# Side-chain replacements in a minibinder for a DUF6884 protein

The target is a DUF6884 domain-containing protein from Bacillales.

Target sequence: MVPLCIIPCGKKKIWDLDPEAGAVYAKDAYQGTLHHKCRKYAEANGCDWTILSARHGFLLPYDIVPENYDTGFHFPKDQIIADAALTQQWQDKNLYATDTLVLLTGKKHEKVLERVLSQPEQYEWQKPLQGCRGIGDILQRLDLLSSTNT

Starting binder: QSILRAFGLSDRYIPPLYLALRNRENARRELERARRSGASEREIRRAERRFASRSEDLRDVIEWIARRIAREAQ

This is the structural model for those sequences.
Amino acid sequence: MVPLCIIPCGKKKIWDLDPEAGAVYAKDAYQGTLHHKCRKYAEANGCDWTILSARHGFLLPYDIVPENYDTGFHFPKDQIIADAALTQQWQDKNLYATDTLVLLTGKKHEKVLERVLSQPEQYEWQKPLQGCRGIGDILQRLDLLSSTNT
Amino acid sequence: QSILRAFGLSDRYIPPLYLALRNRENARRELERARRSGASEREIRRAERRFASRSEDLRDVIEWIARRIAREAQ
């Protein structure tokens, strides 16, 4: 089984550049540097990847994002995707079909995953960005891990 | 839509396939309009590249759907 990378959305989206874009694939919706470097890491290391979005839940590359949004997991609980919906998506999208979870998101997203998975300890968890001391360090580590050791 | 369901695709894959089909058709129509209106050769080539790009997107999403269906069958 290939590892599954959990990657962040980021704040910058396609509708900031092209307000008329309409519905797009998840792979095209997020335009931030951190998001793109996380995808490059996943692709360079032979991983599948999914985005964990506070509005839409788990997004596979060709899942549809219909319009702009600014919802984050720091929003009130009644304004973000419900835990039960995330648990259902995990099953419905066959995300359970892996032995390894690679967490490229922060602690808040990690806690969401631990809460919505029925048996989170059945997976090997890898946290390649653990210990980084800010966004610059994170981006540099992603570049290093994506370019030479695959 | 109903024709895509007649091919046996699950409802989950209809939206991404439809988006690729719509984008390709829109690019085809833009290319046709550019040729009819006498647009510059540079503008026509740009529209041709966009149509080719949207056609590649359609192929890619079909392949992605096929891989997802195969995974689900296991």

All structures and binding outcomes described here are computed predictions, not experimental measurements.

## Round 1: R12->D, P16->V and L19->W

Replacing R12->D, P16->V and L19->W in the binder's second helix gives a far poorer predicted binder. Originally, R12 hydrogen-bonds to the backbone of target D92, P16 rests on target Y25 and Y62, and L19 lies against target V24, Y25 and I64. The variant has no reliable docked position, so its contacts cannot be read. Charge reversal near D92 or crowding by tryptophan could contribute. The starting design remains the parent sequence.

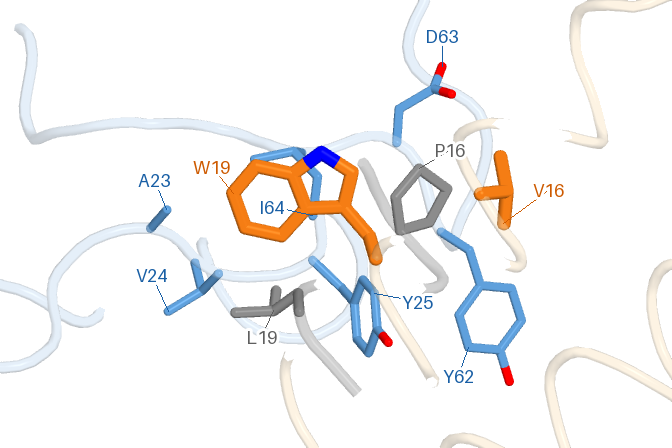
L19->W and P16->V near target V24, Y25, Y62 and I64, with old side chains gray, new ones orange and target residues blue. These views use one predicted model apiece and draw its polar contacts as dashes; the discussion ignores those that don't recur across predictions.

## Round 2: L19->F

With L19->F alone, predicted binding is improved. Phenylalanine keeps leucine's contacts with target V24, Y25 and I64 and also reaches A23, suggesting that its broad ring covers this nonpolar patch more fully. Binder P16 stops packing on Y25, while binder D57 settles against that tyrosine and forms a salt bridge with target K27, though close to the like-charged D28. F19 enters the parent sequence.

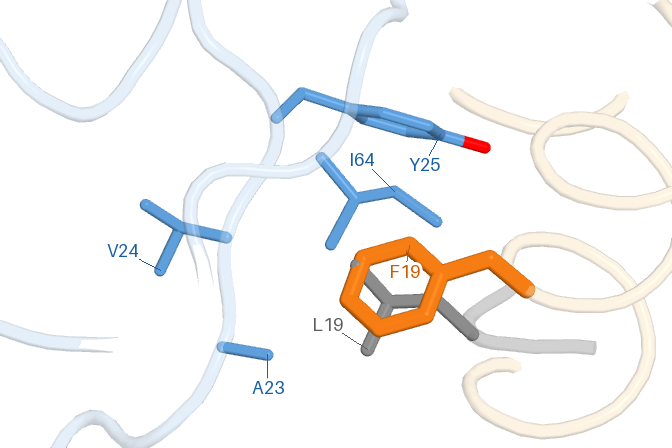
L19->F beside target A23, V24, Y25 and I64.

## Round 3: R12->P, P16->L and E32->R

The combination R12->P, P16->L and E32->R underperforms in silico. Proline at 12 gives up arginine's hydrogen bonds to target D92 and N94 and its packing on K93. L16 retains the backbone hydrogen bond to target Y25 and the contact with Y62, and adds I64. Binder position 32 has no lasting target contact in either form. The cost cannot be assigned to one replacement, and none is kept.

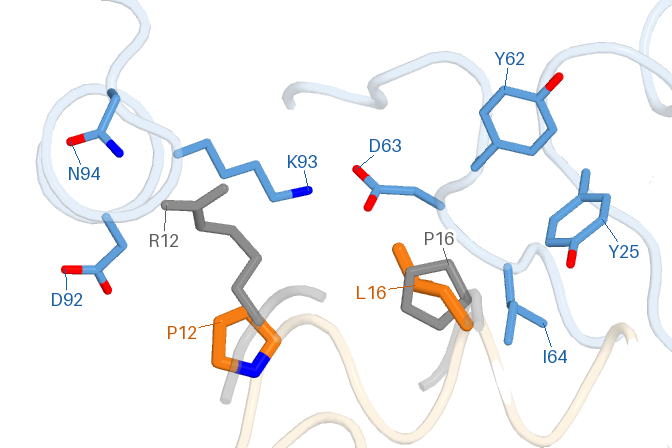
P16->L and R12->P with target Y25, Y62, I64, D92, K93 and N94.

## Round 4: R12->P, A20->G and A27->S

Together, R12->P, A20->G and A27->S make a better predicted binder. P12 only grazes target D92, so arginine's bonds there are dispensable in this combination. G20 preserves alanine's backbone hydrogen bond to target Y25, and binder position 27 stays out of steady contact. On the third helix, binder R68 gains a hydrogen bond to the backbone of target N94. That may help, but which replacement is responsible is unclear. All three join the parent sequence.

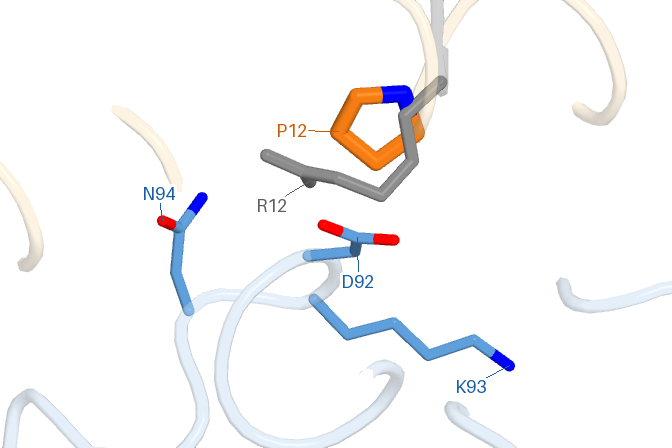
R12->P near target D92, K93 and N94.

## Round 5: R5->Y, W64->Y and E72->N

Predicted binding is reduced by R5->Y, W64->Y and E72->N. Binder W64 spans target L60, P61 and Y62, whereas the smaller tyrosine misses L60. N72 still lies against target N94 but lacks glutamate's hydrogen bond to it. Position 5, in the binder's first helix, makes no regular contact before or after. Either lost interaction could matter, and the parent sequence stands.

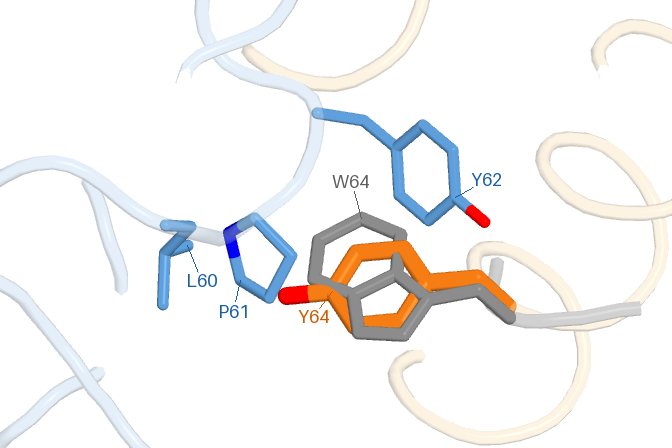
W64->Y against target L60, P61 and Y62.

## Round 6: F19->M, R71->H and E72->N

A variant carrying F19->M, R71->H and E72->N underperforms by a wide margin in silico. M19 touches the same target residues as phenylalanine. H71 abandons arginine's salt bridge with target D48 and its packing on V2, hydrogen-bonding instead to N94 and Y96, while N72 hardly reaches N94. The binder shifts, and its R68 also loses D48. A new bridge from binder R54 to target D28 apparently cannot compensate. The set is dropped.

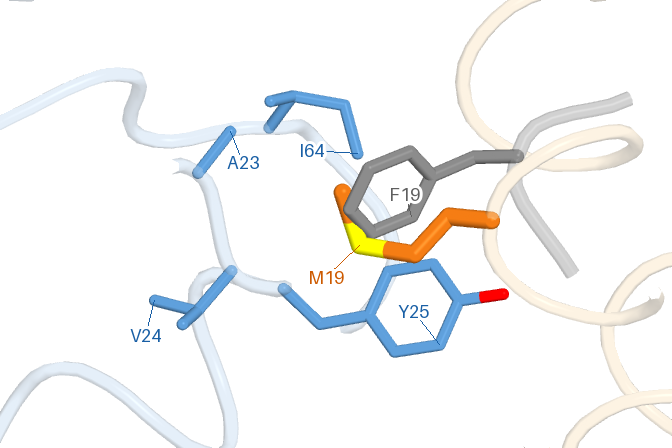
F19->M beside target A23, V24, Y25 and I64.

## Round 7: P16->I

P16->I leaves predicted binding essentially unchanged. Isoleucine, like proline, packs on target Y62, and the hydrogen bond to target Y25 survives, as suits a bond made by the backbone. Binder D57 loses its packing on Y25, and binder R68 its links to target D48 and N94; the contacts do not explain why this costs so little. The parent sequence retains proline.

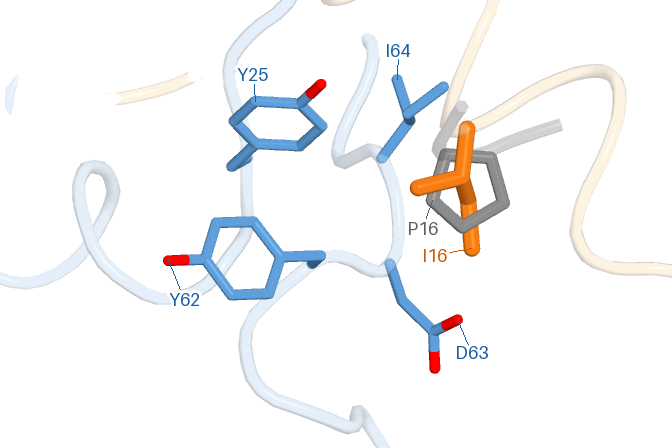
P16->I near target Y25, Y62, D63 and I64.

## Round 8: P15->T, F19->M and R71->K

Combining P15->T, F19->M and R71->K yields a much poorer predicted binder. T15 packs on target I64, which proline only brushed, and M19 again keeps phenylalanine's partners. K71 preserves the salt bridge with target D48 but loses V2, and binder R68 lets go of target D48, K93 and N94. Positive charge at 71 thus seems insufficient to secure the interface, although the other replacements may share the responsibility. None is adopted.

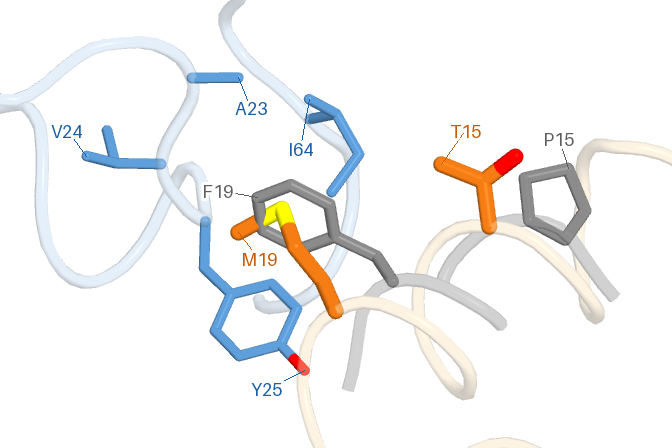
F19->M and P15->T with target A23, V24, Y25 and I64.

## Round 9: E41->G

After E41->G, predicted binding is about the same. Neither residue at this position in the binder's third helix engages the target, which probably explains why removing a charged side chain matters little. The parent sequence keeps E41.

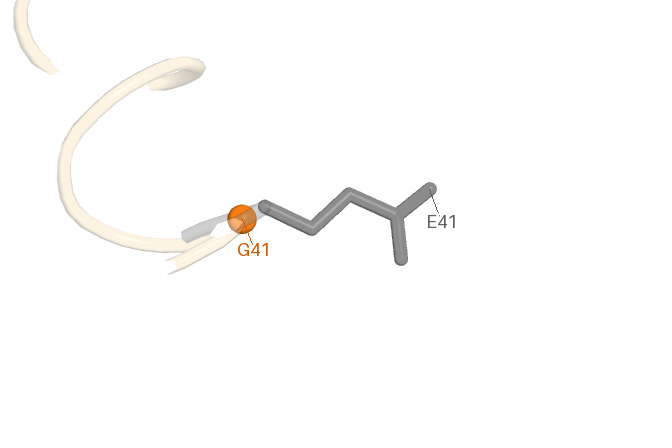
E41->G, with no target residue near enough to draw.

## Round 10: W64->Q

The single replacement W64->Q sharply reduces predicted binding. Glutamine still touches target L60 and Y62 and adds hydrogen bonds to D63 and the Y62 backbone, but loses P61. Binder D57 and D60 gain contacts with Y62, while binder P16 loses that tyrosine and binder R68 loses target D48 and K93. The new polar bonds appear to be a poor exchange for a large aromatic surface on this largely nonpolar loop. W64 stays.

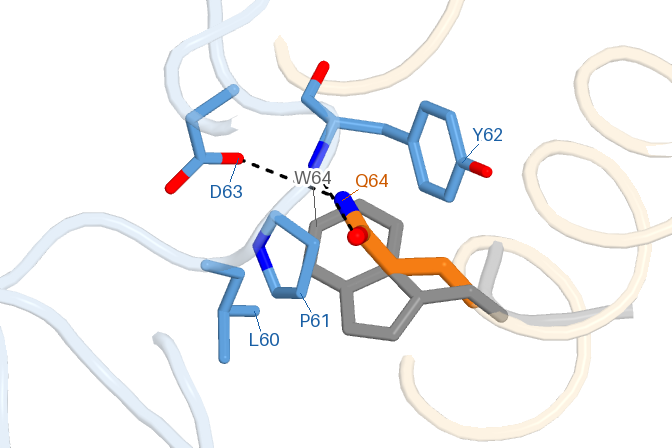
W64->Q against target L60, P61, Y62 and D63, with the binders superimposed.

## Round 11: F19->R, D60->G and R68->L

With F19->R, D60->G and R68->L, the design greatly underperforms in silico. R19 hydrogen-bonds to the backbone of target A23 but loses V24 and brings charge to a nonpolar patch. Binder position 60 just skims target Y62 either way. Leucine cannot reproduce R68's salt bridge with target D48 or its hydrogen bonds to the K93 and N94 backbone. The binder moves, and its R67 pairs with D48. Positions 19 and 68 are both plausible causes, and the variant is discarded.

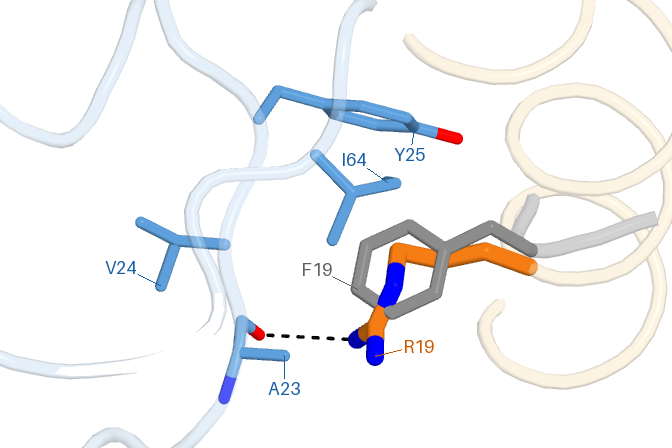
F19->R beside target A23, V24, Y25 and I64.

## Round 12: R68->A

On its own, R68->A makes a poorer predicted binder. Arginine bridges to target D48 and hydrogen-bonds to the backbone of K93 and N94, while alanine holds no target contact. The site probably suits a long, positively charged side chain able to serve a carboxylate and backbone carbonyls at once. R68 is retained.

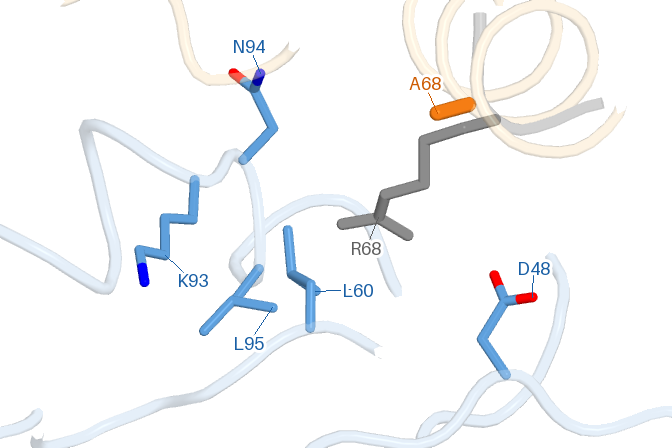
R68->A near target D48, L60, K93, N94 and L95.

## Round 13: S37->T

S37->T has no appreciable effect on predicted binding. Neither serine nor threonine at this position in the binder's second helix makes steady contact with the target, so the extra methyl group presumably has nothing to engage. The parent sequence is unaltered.

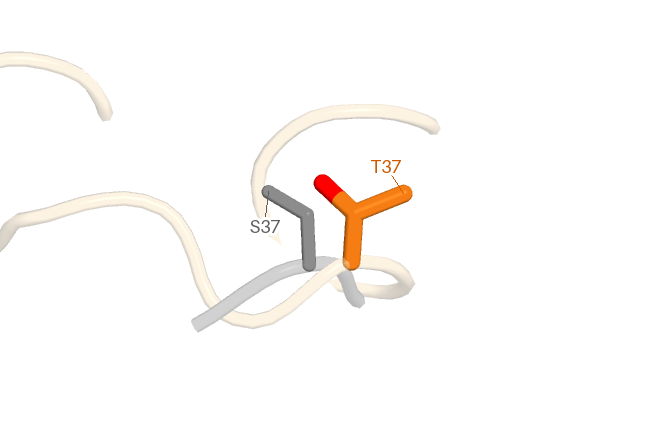
S37->T, with no target residue within drawing range.

## Round 14: D60->S, V61->I and R68->V

Predicted binding is greatly reduced with D60->S, V61->I and R68->V. In the parent sequence, D60 grazes target Y62, V61 packs against it, and R68 binds target D48, K93 and N94. The variant cannot be placed with confidence. Valine lacks arginine's charge and side-chain hydrogen-bond donors, but the decline exceeds that with alanine alone, so the other replacements or valine's branched shape may add to it. None is carried forward.

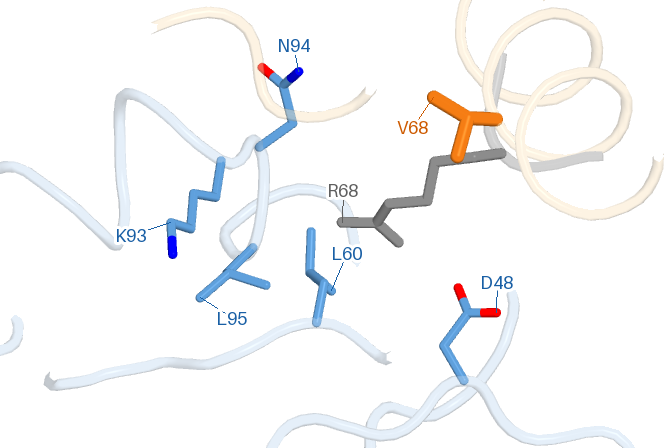
R68->V overlaid near target D48, L60, K93, N94 and L95.

## Round 15: F19->Y, R68->M and R71->F

The replacements F19->Y, R68->M and R71->F produce a far poorer predicted binder. No dependable arrangement of the complex emerges, so the new contacts are unknown. Both arginines that paired with target D48 are gone, a likely cause. Tyrosine also adds a hydroxyl to the ring that lay on target A23, V24, Y25 and I64, an effect that cannot be separated here. The parent sequence stands.

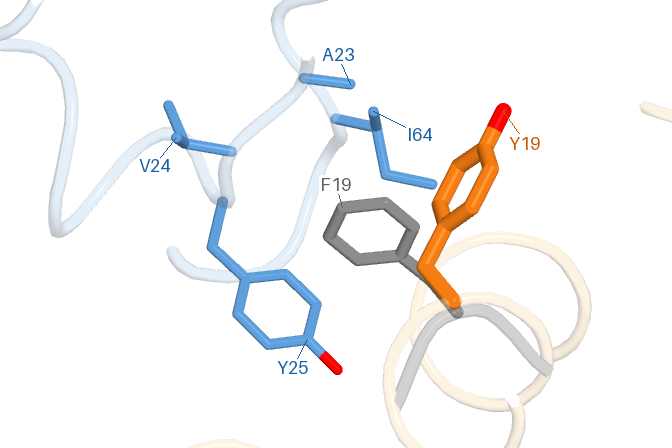
F19->Y overlaid beside target A23, V24, Y25 and I64.

## Round 16: D57->P

D57->P underperforms the parent sequence in silico. Proline only brushes target Y25, where aspartate packed, and cannot form the salt bridge with target K27. These losses seem to outweigh any relief of repulsion from target D28, and proline may also strain the binder's third helix. D57 is kept.

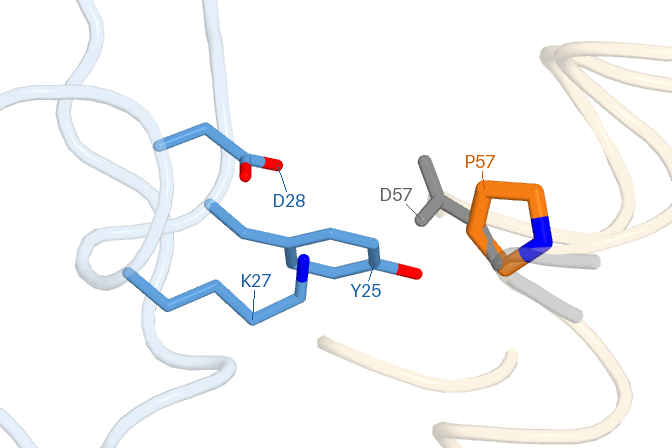
D57->P near target Y25, K27 and D28.

## Round 17: V61->M, R68->P and E72->D

Under V61->M, R68->P and E72->D, predicted binding is severely reduced. M61 maintains valine's contact with target Y62, but P68 loses arginine's partners and the shorter D72 no longer holds target N94. The binder shifts, its R71 leaves target V2 and D48, and its R67 takes up D48. Proline may distort the end of the helix, though its effect is not isolated. These replacements are not adopted.

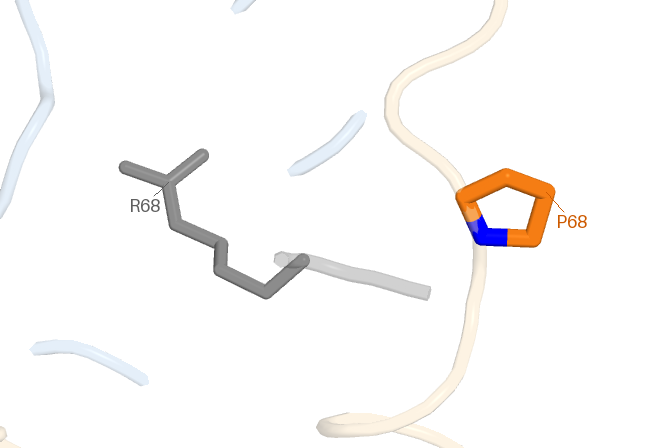
R68->P with the binders superimposed and no target residue near enough to draw.

## The resulting design

The best design carries L19->F from round 2 and R12->P, A20->G and A27->S from round 4. It is a far better predicted binder than the starting design, with a confidently modelled interface.

Final sequence: QSILRAFGLSDPYIPPLYFGLRNRENSRRELERARRSGASEREIRRAERRFASRSEDLRDVIEWIARRIAREAQ

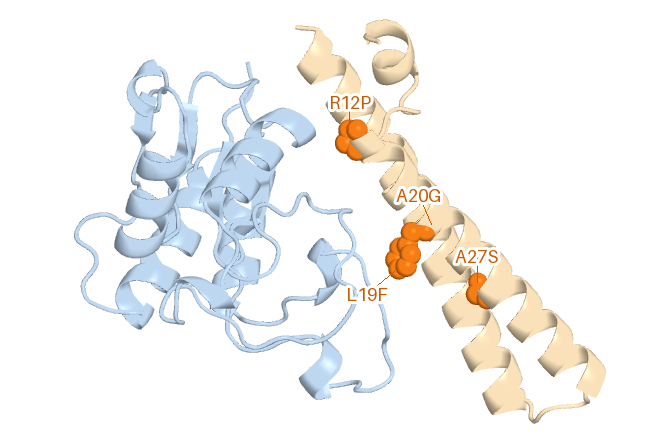
The whole final complex, with the target pale blue, the binder pale orange and side chains that differ from the start as orange spheres.

## What this target wants from a binder

The predictions favor aromatic cover for the target's nonpolar surfaces. Binder F19 suits target A23, V24, Y25 and I64 better than leucine does, and binder W64 suits target L60, P61 and Y62 far better than glutamine. Binder P16 and V61 also pack on Y62, with isoleucine tolerated at 16, while positions 16 and 20 hold target Y25 through backbone hydrogen bonds.

Around this core, the predictions favor complementary charges: binder D57 facing target K27, and binder R68 and R71 facing target D48. R68 also reaches the backbone of target K93 and N94, and binder E72 hydrogen-bonds to N94. The evidence is direct for 57 and 68, whereas 71 and 72 change only alongside other positions.

The models argue against trading W64's ring for a small polar side chain, removing the arginines near D48, or placing proline at 57. Every variant replacing F19 also fares poorly, though always with accompanying replacements. Binder positions 37 and 41, away from the interface, accept the changes tried with no predicted gain.